The target was an acylphosphatase from Methanolobus: MQDVNTNAEAHASATILVSGRVQGVYFRKFTVDNATELGLTGFAKNLPDGRVEVVAEGKRADIEKLLGLLGEGPSHAAVKDLDVNWSSYSGKFTDFRIHR

The starting binder was a nanobody of 125 residues: EVQLVESGGGLVEAGGSLRLSCVASGLSVKNWNMAWFRQVPGQEREFVSHIRGEDGSTYYADSVKGRFTISRDNAKNAMYLQMNELKPDDTAVYYCAATVGDSGDPRDPSAYIFWGQGTQVTVSS

Folding the sequences together gives this model.
Amino acid sequence: MQDVNTNAEAHASATILVSGRVQGVYFRKFTVDNATELGLTGFAKNLPDGRVEVVAEGKRADIEKLLGLLGEGPSHAAVKDLDVNWSSYSGKFTDFRIHR
Amino acid sequence: EVQLVESGGGLVEAGGSLRLSCVASGLSVKNWNMAWFRQVPGQEREFVSHIRGEDGSTYYADSVKGRFTISRDNAKNAMYLQMNELKPDDTAVYYCAATVGDSGDPRDPSAYIFWGQGTQVTVSS
């Protein structure tokens, strides 16, 4: 059952694989700026296969706001897929940064 | 912030029609894959129909083919479900849902990132 009433205040983790024209278009900076403003921790990383990996932790509702922003992307990006994997909040990140 | 808001549900006699609307904010319906699911209390959400953002292609569950039509209006940022020849078995809460891309099965609720709160459709015999 998809539980739209799942605790939006609960802390969660998401690993998000973003596909499309998403490298070399300021996608990681876009992600870091928005995630930081939302109070999320984690990172954005370019992968060798052309995707961007985003790991975001914080309140579930705030991660969902980030997912909407990532799906739209910055003006020069063309996002074709968001592959979202939810998991338990780890608490291992202290900020949101570009990885590598 | 993404919100999906369903409307248009209600009580209708068998054989009747209803049109459901899903108005989106925080996303552009033309860029996202969107779907309708329905749920009867105590049962899993059942796939009804989806419309693909990239090319507007549509797909329907066998139980609703020929009776239901999914569509969208990009100018109004809305998705619709026209439901004709309604049957008591169509009674359910109807949810709109949205995702980006094709990484999951569009008939599986787990493929969708965002969900509306639902609108009740009740078909009396």

The site comprised a helical stretch of the target, from Glu64 to Glu72, and a neighbouring loop and strand, from Val79 to Val84. In the binder, numbered sequentially rather than by an antibody scheme, Ser28 and Trp32 of CDR1 hydrogen-bonded to target Glu72. In CDR3, Phe114 lay against the helix, while Val100 and Ile113 met the strand. All structures and binding effects were model predictions, and experiments might show otherwise.

## Design 1: S103V

With S103V, binding was expected to fall sharply relative to the starting design. Binder Ser103, in CDR3, had only grazed target Asp81, yet with valine no reliable pose emerged. A small polar residue may have suited this acidic edge better than a branched hydrophobic one.

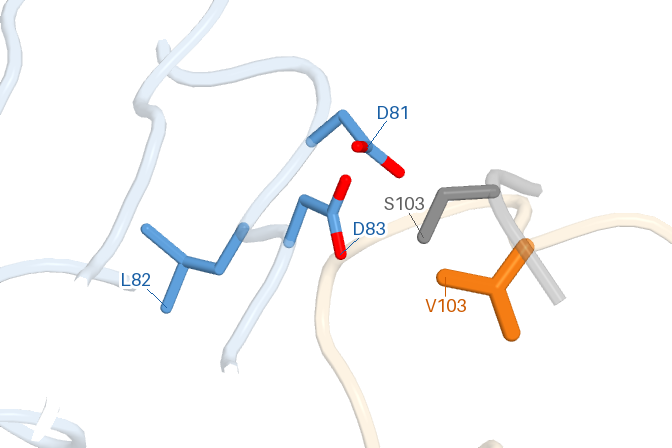
S103V overlaid on the earlier pose near Asp81, Leu82 and Asp83, with the old side chain gray, the new one orange and target residues blue. Only one of the repeated predictions is pictured each time, with dashes for its possible hydrogen bonds; a bond that most other predictions lack is treated as absent in the text.

## Design 2: V100R

Following V100R, the binder was predicted to bind more strongly. Valine had rested against target Val79, Asp81 and Leu82. Arginine kept these contacts, reached Gly71 and hydrogen-bonded to the backbones of Gly71 and Val79, while its own backbone bonded with that of Leu82. Its long stem and polar tip probably suited a surface combining hydrophobic side chains with exposed carbonyls. This design became the incumbent.

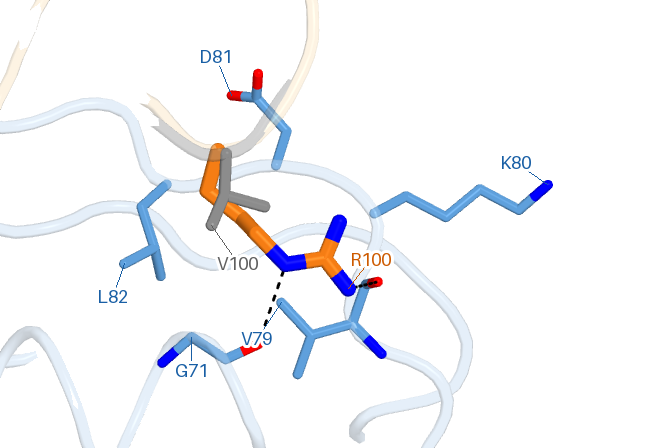
V100R beside target Gly71 and Val79 to Leu82.

## Design 3: R100Y

Predicted binding was severely impaired by R100Y. Where arginine had bridged target Gly71 and Val79, tyrosine gave no dependable complex. A rigid ring with one hydroxyl presumably could not replace a flexible chain bearing several hydrogen-bond donors.

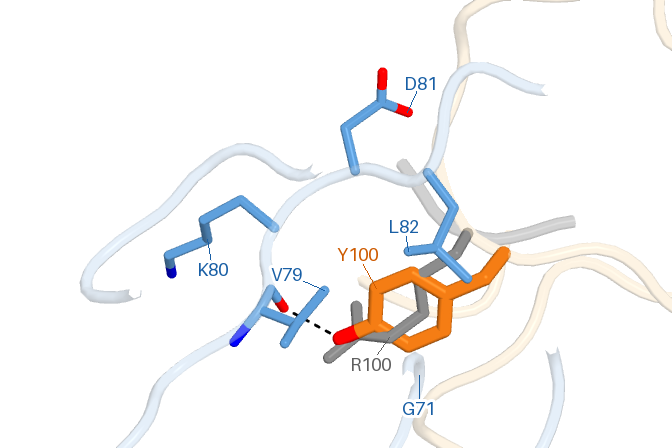
R100Y beside target Gly71 and Val79 to Leu82.

## Design 4: R52D

Set against the incumbent, R52D was far inferior in computed binding. Binder Arg52, in CDR2, had no stable contact with the target, so the contacts did not explain why the variant could not be placed confidently. Charge reversal may have disfavoured approach to an acidic site.

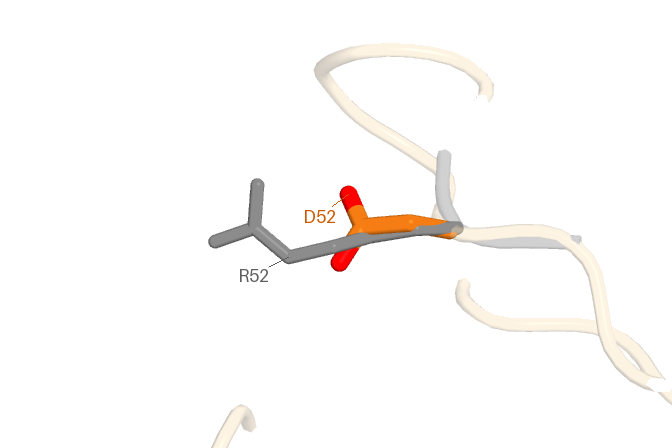
R52D overlaid on the earlier pose, with no target residue close enough to draw.

## Design 5: T99G

With T99G, binding was expected to decrease. Neither residue made steady target contact from this CDR3 position, but the hydrogen bond from binder Ser28 to target Glu72 gave way to one from binder Asn31. Glycine may have loosened the loop next to Arg100.

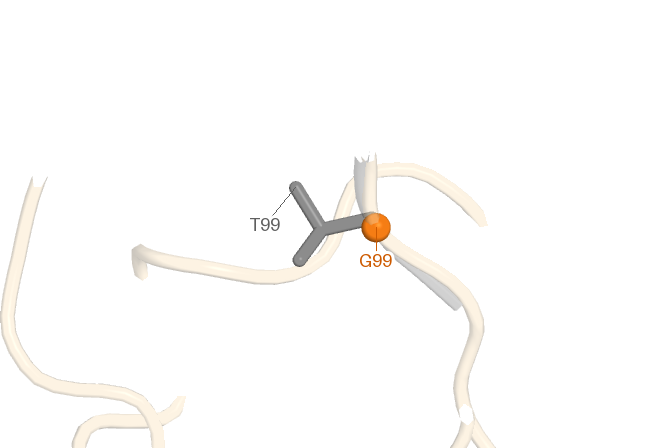
T99G, with no target residue close enough to draw.

## Design 6: S103Y

Following S103Y, the binder was predicted to bind much more weakly. In the incumbent, the backbone of Ser103 hydrogen-bonded to target Asp81; with tyrosine, the pose became uncertain. Like valine, the larger side chain may have hindered close approach to the strand.

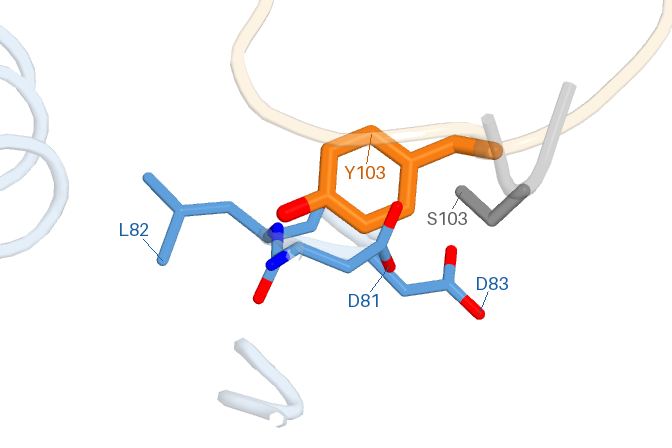
S103Y overlaid on the earlier pose near target Asp81 to Asp83.

## Design 7: R100E

Modelled binding was greatly impaired by R100E, and no convincing pose remained. Glutamate could not donate arginine's hydrogen bonds to the backbones of target Gly71 and Val79, and its charge was probably unwelcome near Glu72 and Asp81.

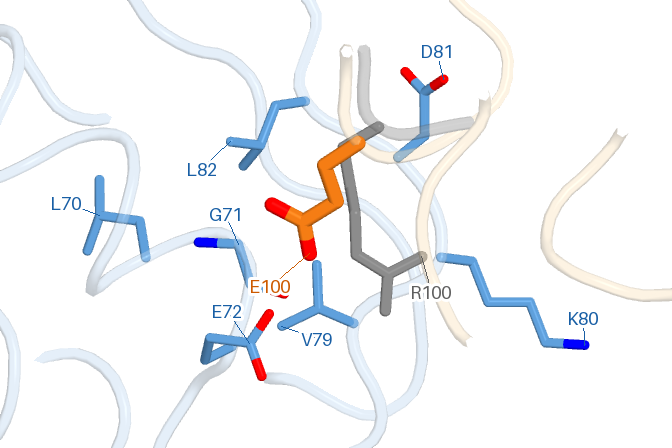
R100E overlaid on the earlier pose near target Leu70 to Glu72 and Val79 to Leu82.

## Design 8: R100L

The R100L variant was inferior to the incumbent in predicted binding. Leucine still touched target Gly71, Val79 and Leu82 and kept the backbone bond with Leu82. It lost the hydrogen bonds to Gly71 and Val79 and the contact with Asp81, while binder Ile113 parted from target Leu67. Hydrophobic packing thus seemed to supply only part of arginine's contribution.

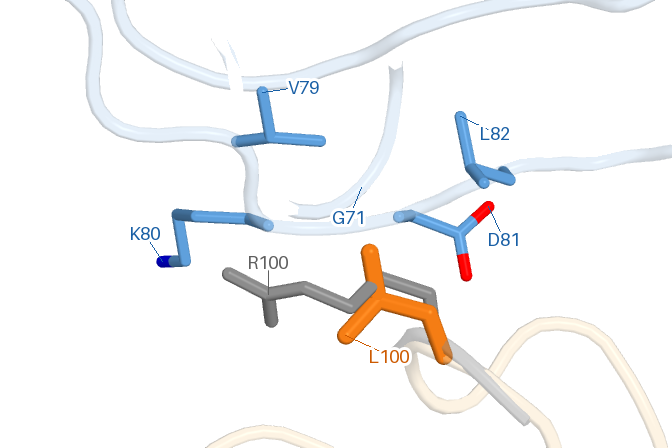
R100L beside target Gly71 and Val79 to Leu82.

## Design 9: L27Y

With L27Y, binding was expected to drop steeply. Binder Leu27 had merely brushed target Glu72, too little contact to explain the absence of a reliable pose with tyrosine. The ring may have disturbed the shape of CDR1.

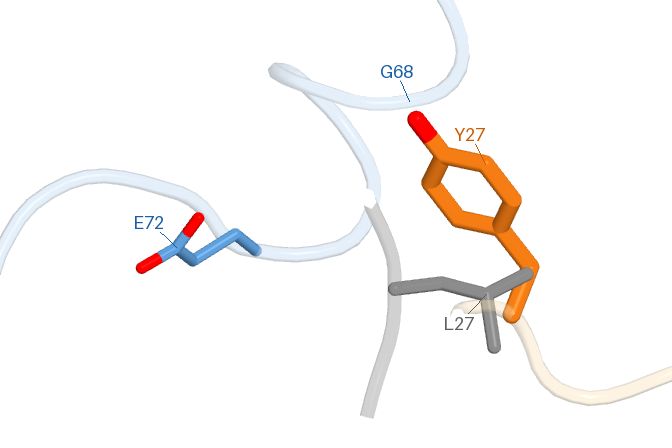
L27Y near target Gly68 and Glu72.

## Design 10: F114R

Following F114R, the binder was predicted to bind far more weakly. Phenylalanine had covered target Glu64, Leu67 and Gly68, where the glycine left the helix surface open to a flat ring. Arginine yielded no credible pose, suggesting that nonpolar coverage mattered more here than possible pairing with Glu64.

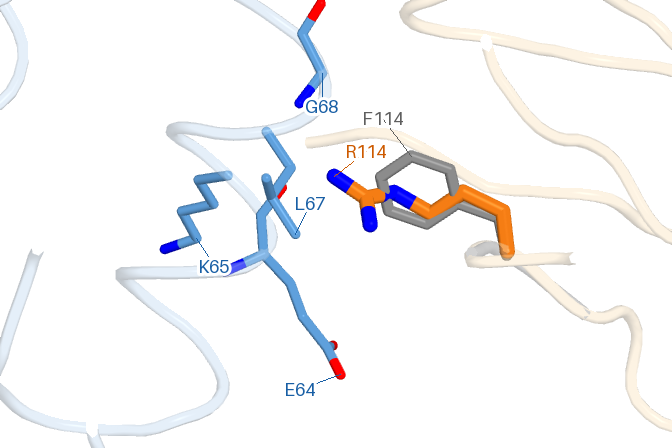
F114R overlaid on the earlier pose near target Glu64, Lys65, Leu67 and Gly68.

## Design 11: E54Y

Computed binding was badly impaired by E54Y. Binder Glu54, in CDR2, had no persistent partner on the target, and the tyrosine variant had no well-defined pose. The contacts offered no explanation.

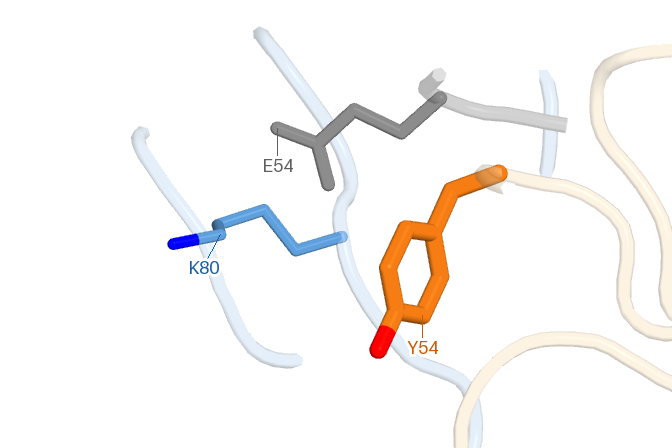
E54Y near target Lys80.

## Design 12: G26P

Compared with the incumbent, G26P was far inferior in predicted binding. Binder Gly26 had only skimmed target Gly68 and Glu72, but proline left the complex unresolved. Its restricted backbone may have distorted the start of CDR1.

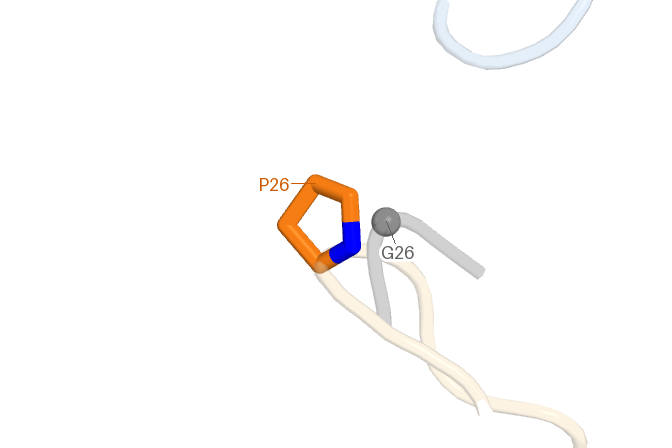
G26P overlaid on the earlier pose, with no target residue close enough to draw.

## Design 13: F114L

With F114L, binding was expected to decline. Leucine retained the contact with target Gly68 but lost Glu64 and Leu67. Binder Val2 and Leu27 gained contacts with Gly68 and Glu72, respectively, while Ser28 lost its hydrogen bond to Glu72. Leucine apparently lacked the breadth of the phenyl ring.

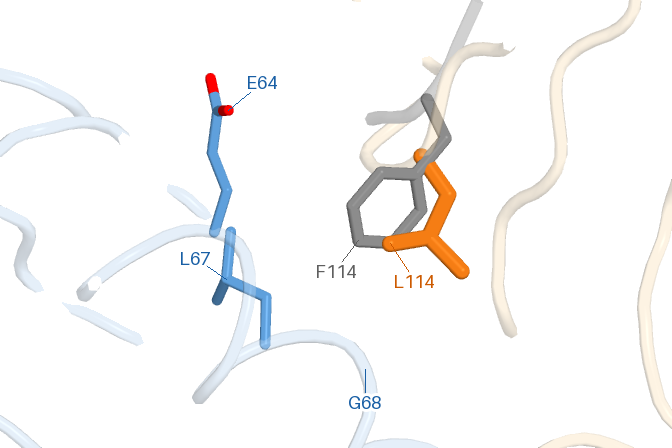
F114L against target Glu64, Leu67 and Gly68.

## Design 14: N31K

Following N31K, the binder was predicted to bind much more strongly. Asn31, in CDR1, had scarcely reached target Glu72, whereas lysine formed a salt bridge with it and a hydrogen bond to its backbone. Added length and positive charge probably let one side chain engage both parts of the glutamate. This design, carrying V100R/N31K, became the incumbent.

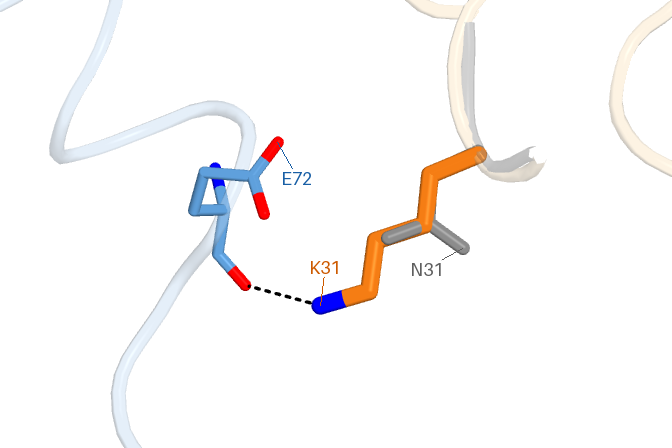
N31K beside target Glu72.

## Design 15: F114H

Predicted binding was heavily impaired by F114H. Histidine made only glancing contact with target Glu64, Leu67 and Gly68, against which phenylalanine had packed. Aromaticity alone seemed insufficient when the ring was smaller and more polar.

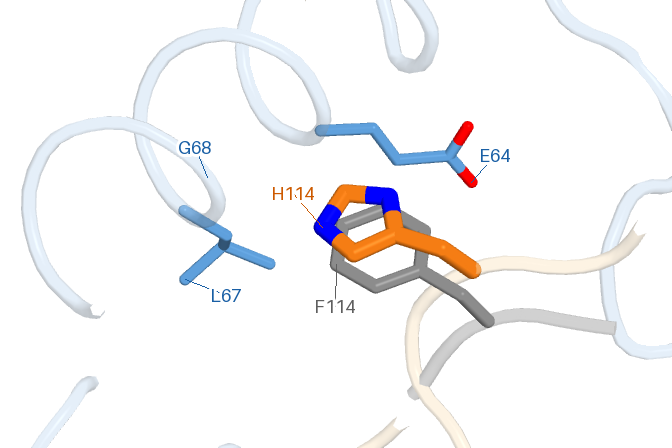
F114H against target Glu64, Leu67 and Gly68.

## Design 16: K31Y

Against the incumbent, K31Y proved far inferior in modelled binding, and its pose could not be established. Tyrosine could not reproduce lysine's salt bridge with target Glu72. As with asparagine, a neutral polar group appeared a poor substitute for the charge.

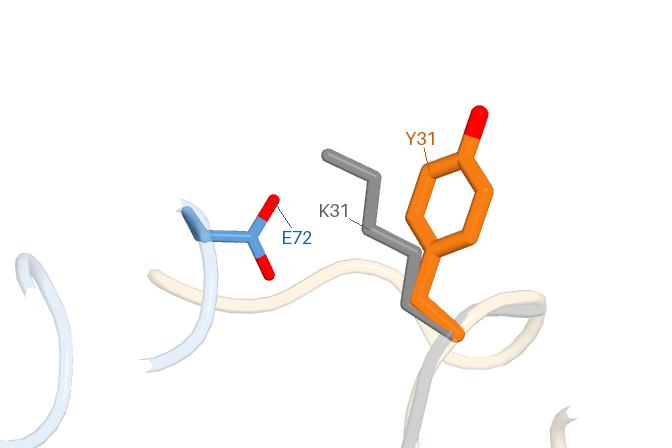
K31Y overlaid on the earlier pose near target Glu72.

## Design 17: R100I

With R100I, binding was expected to decrease greatly. Isoleucine touched target Gly71, Asp81 and Leu82 and kept the backbone bond with Leu82, but lost Val79 and the hydrogen bond to Gly71. Binder Lys31 bonded to the Gly71 backbone and gave up its salt bridge with Glu72. A new backbone bond between binder Gly101 and target Lys80, and a contact between binder Trp115 and target Gln2, evidently did not compensate.

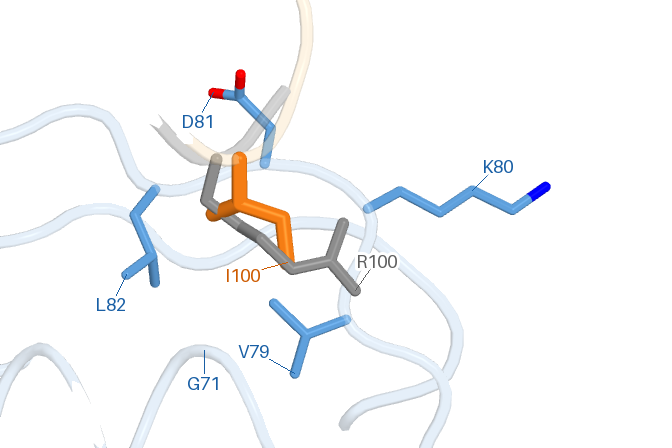
R100I beside target Gly71 and Val79 to Leu82.

## Design 18: S103D

Following S103D, the binder was predicted to bind far more weakly. Serine now hydrogen-bonded to target Asp81 through both backbone and side chain, and lay against Asp83. Aspartate gave no trustworthy pose, plausibly because it placed negative charge beside two carboxylates.

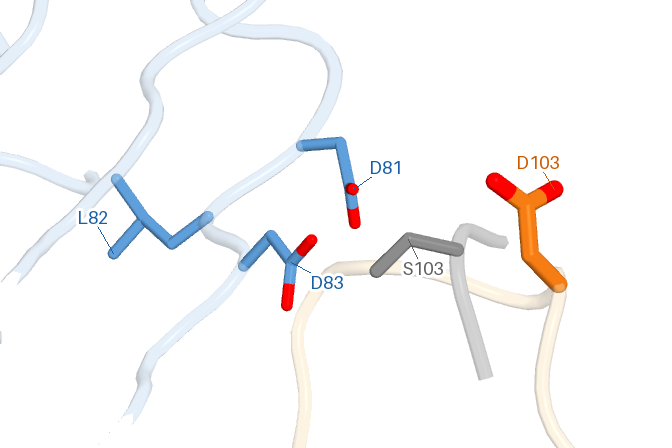
S103D near target Asp81 to Asp83.

## The resulting interface

The best design was Design 14, carrying V100R/N31K. It had a confidently modelled interface and far better predicted binding than the starting nanobody.

Its sequence was: EVQLVESGGGLVEAGGSLRLSCVASGLSVKKWNMAWFRQVPGQEREFVSHIRGEDGSTYYADSVKGRFTISRDNAKNAMYLQMNELKPDDTAVYYCAATRGDSGDPRDPSAYIFWGQGTQVTVSS

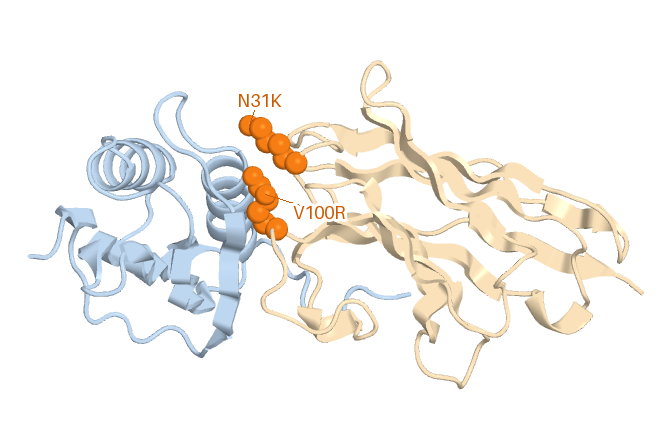
The final complex, with the target pale blue, the binder pale orange and the replaced side chains as orange spheres.

The predictions favoured two long, basic side chains on the binder, in different roles. Lys31 paired with target Glu72, which Ser28 and Trp32 also hydrogen-bonded, while Arg100 packed between helix and strand and bonded to the backbones of target Gly71 and Val79. Nonpolar coverage came from binder Phe114, a broad ring over Leu67 and Gly68, supported by Trp32 on Gly68 and Gly71 and by Ile113 on Leu67, Leu82 and Val84. Beside target Asp81 and Asp83, the small, neutral hydrogen-bond donor Ser103 was preferred.

The predictions disfavoured aliphatic, aromatic or acidic residues at binder position 100, neutral residues at 31, larger or acidic residues at 103, and smaller or more polar residues at 114. They also favoured retaining Gly26, Leu27, Arg52, Glu54 and Thr99: although each was tested with only one replacement, little or no target contact did not make a position free to change.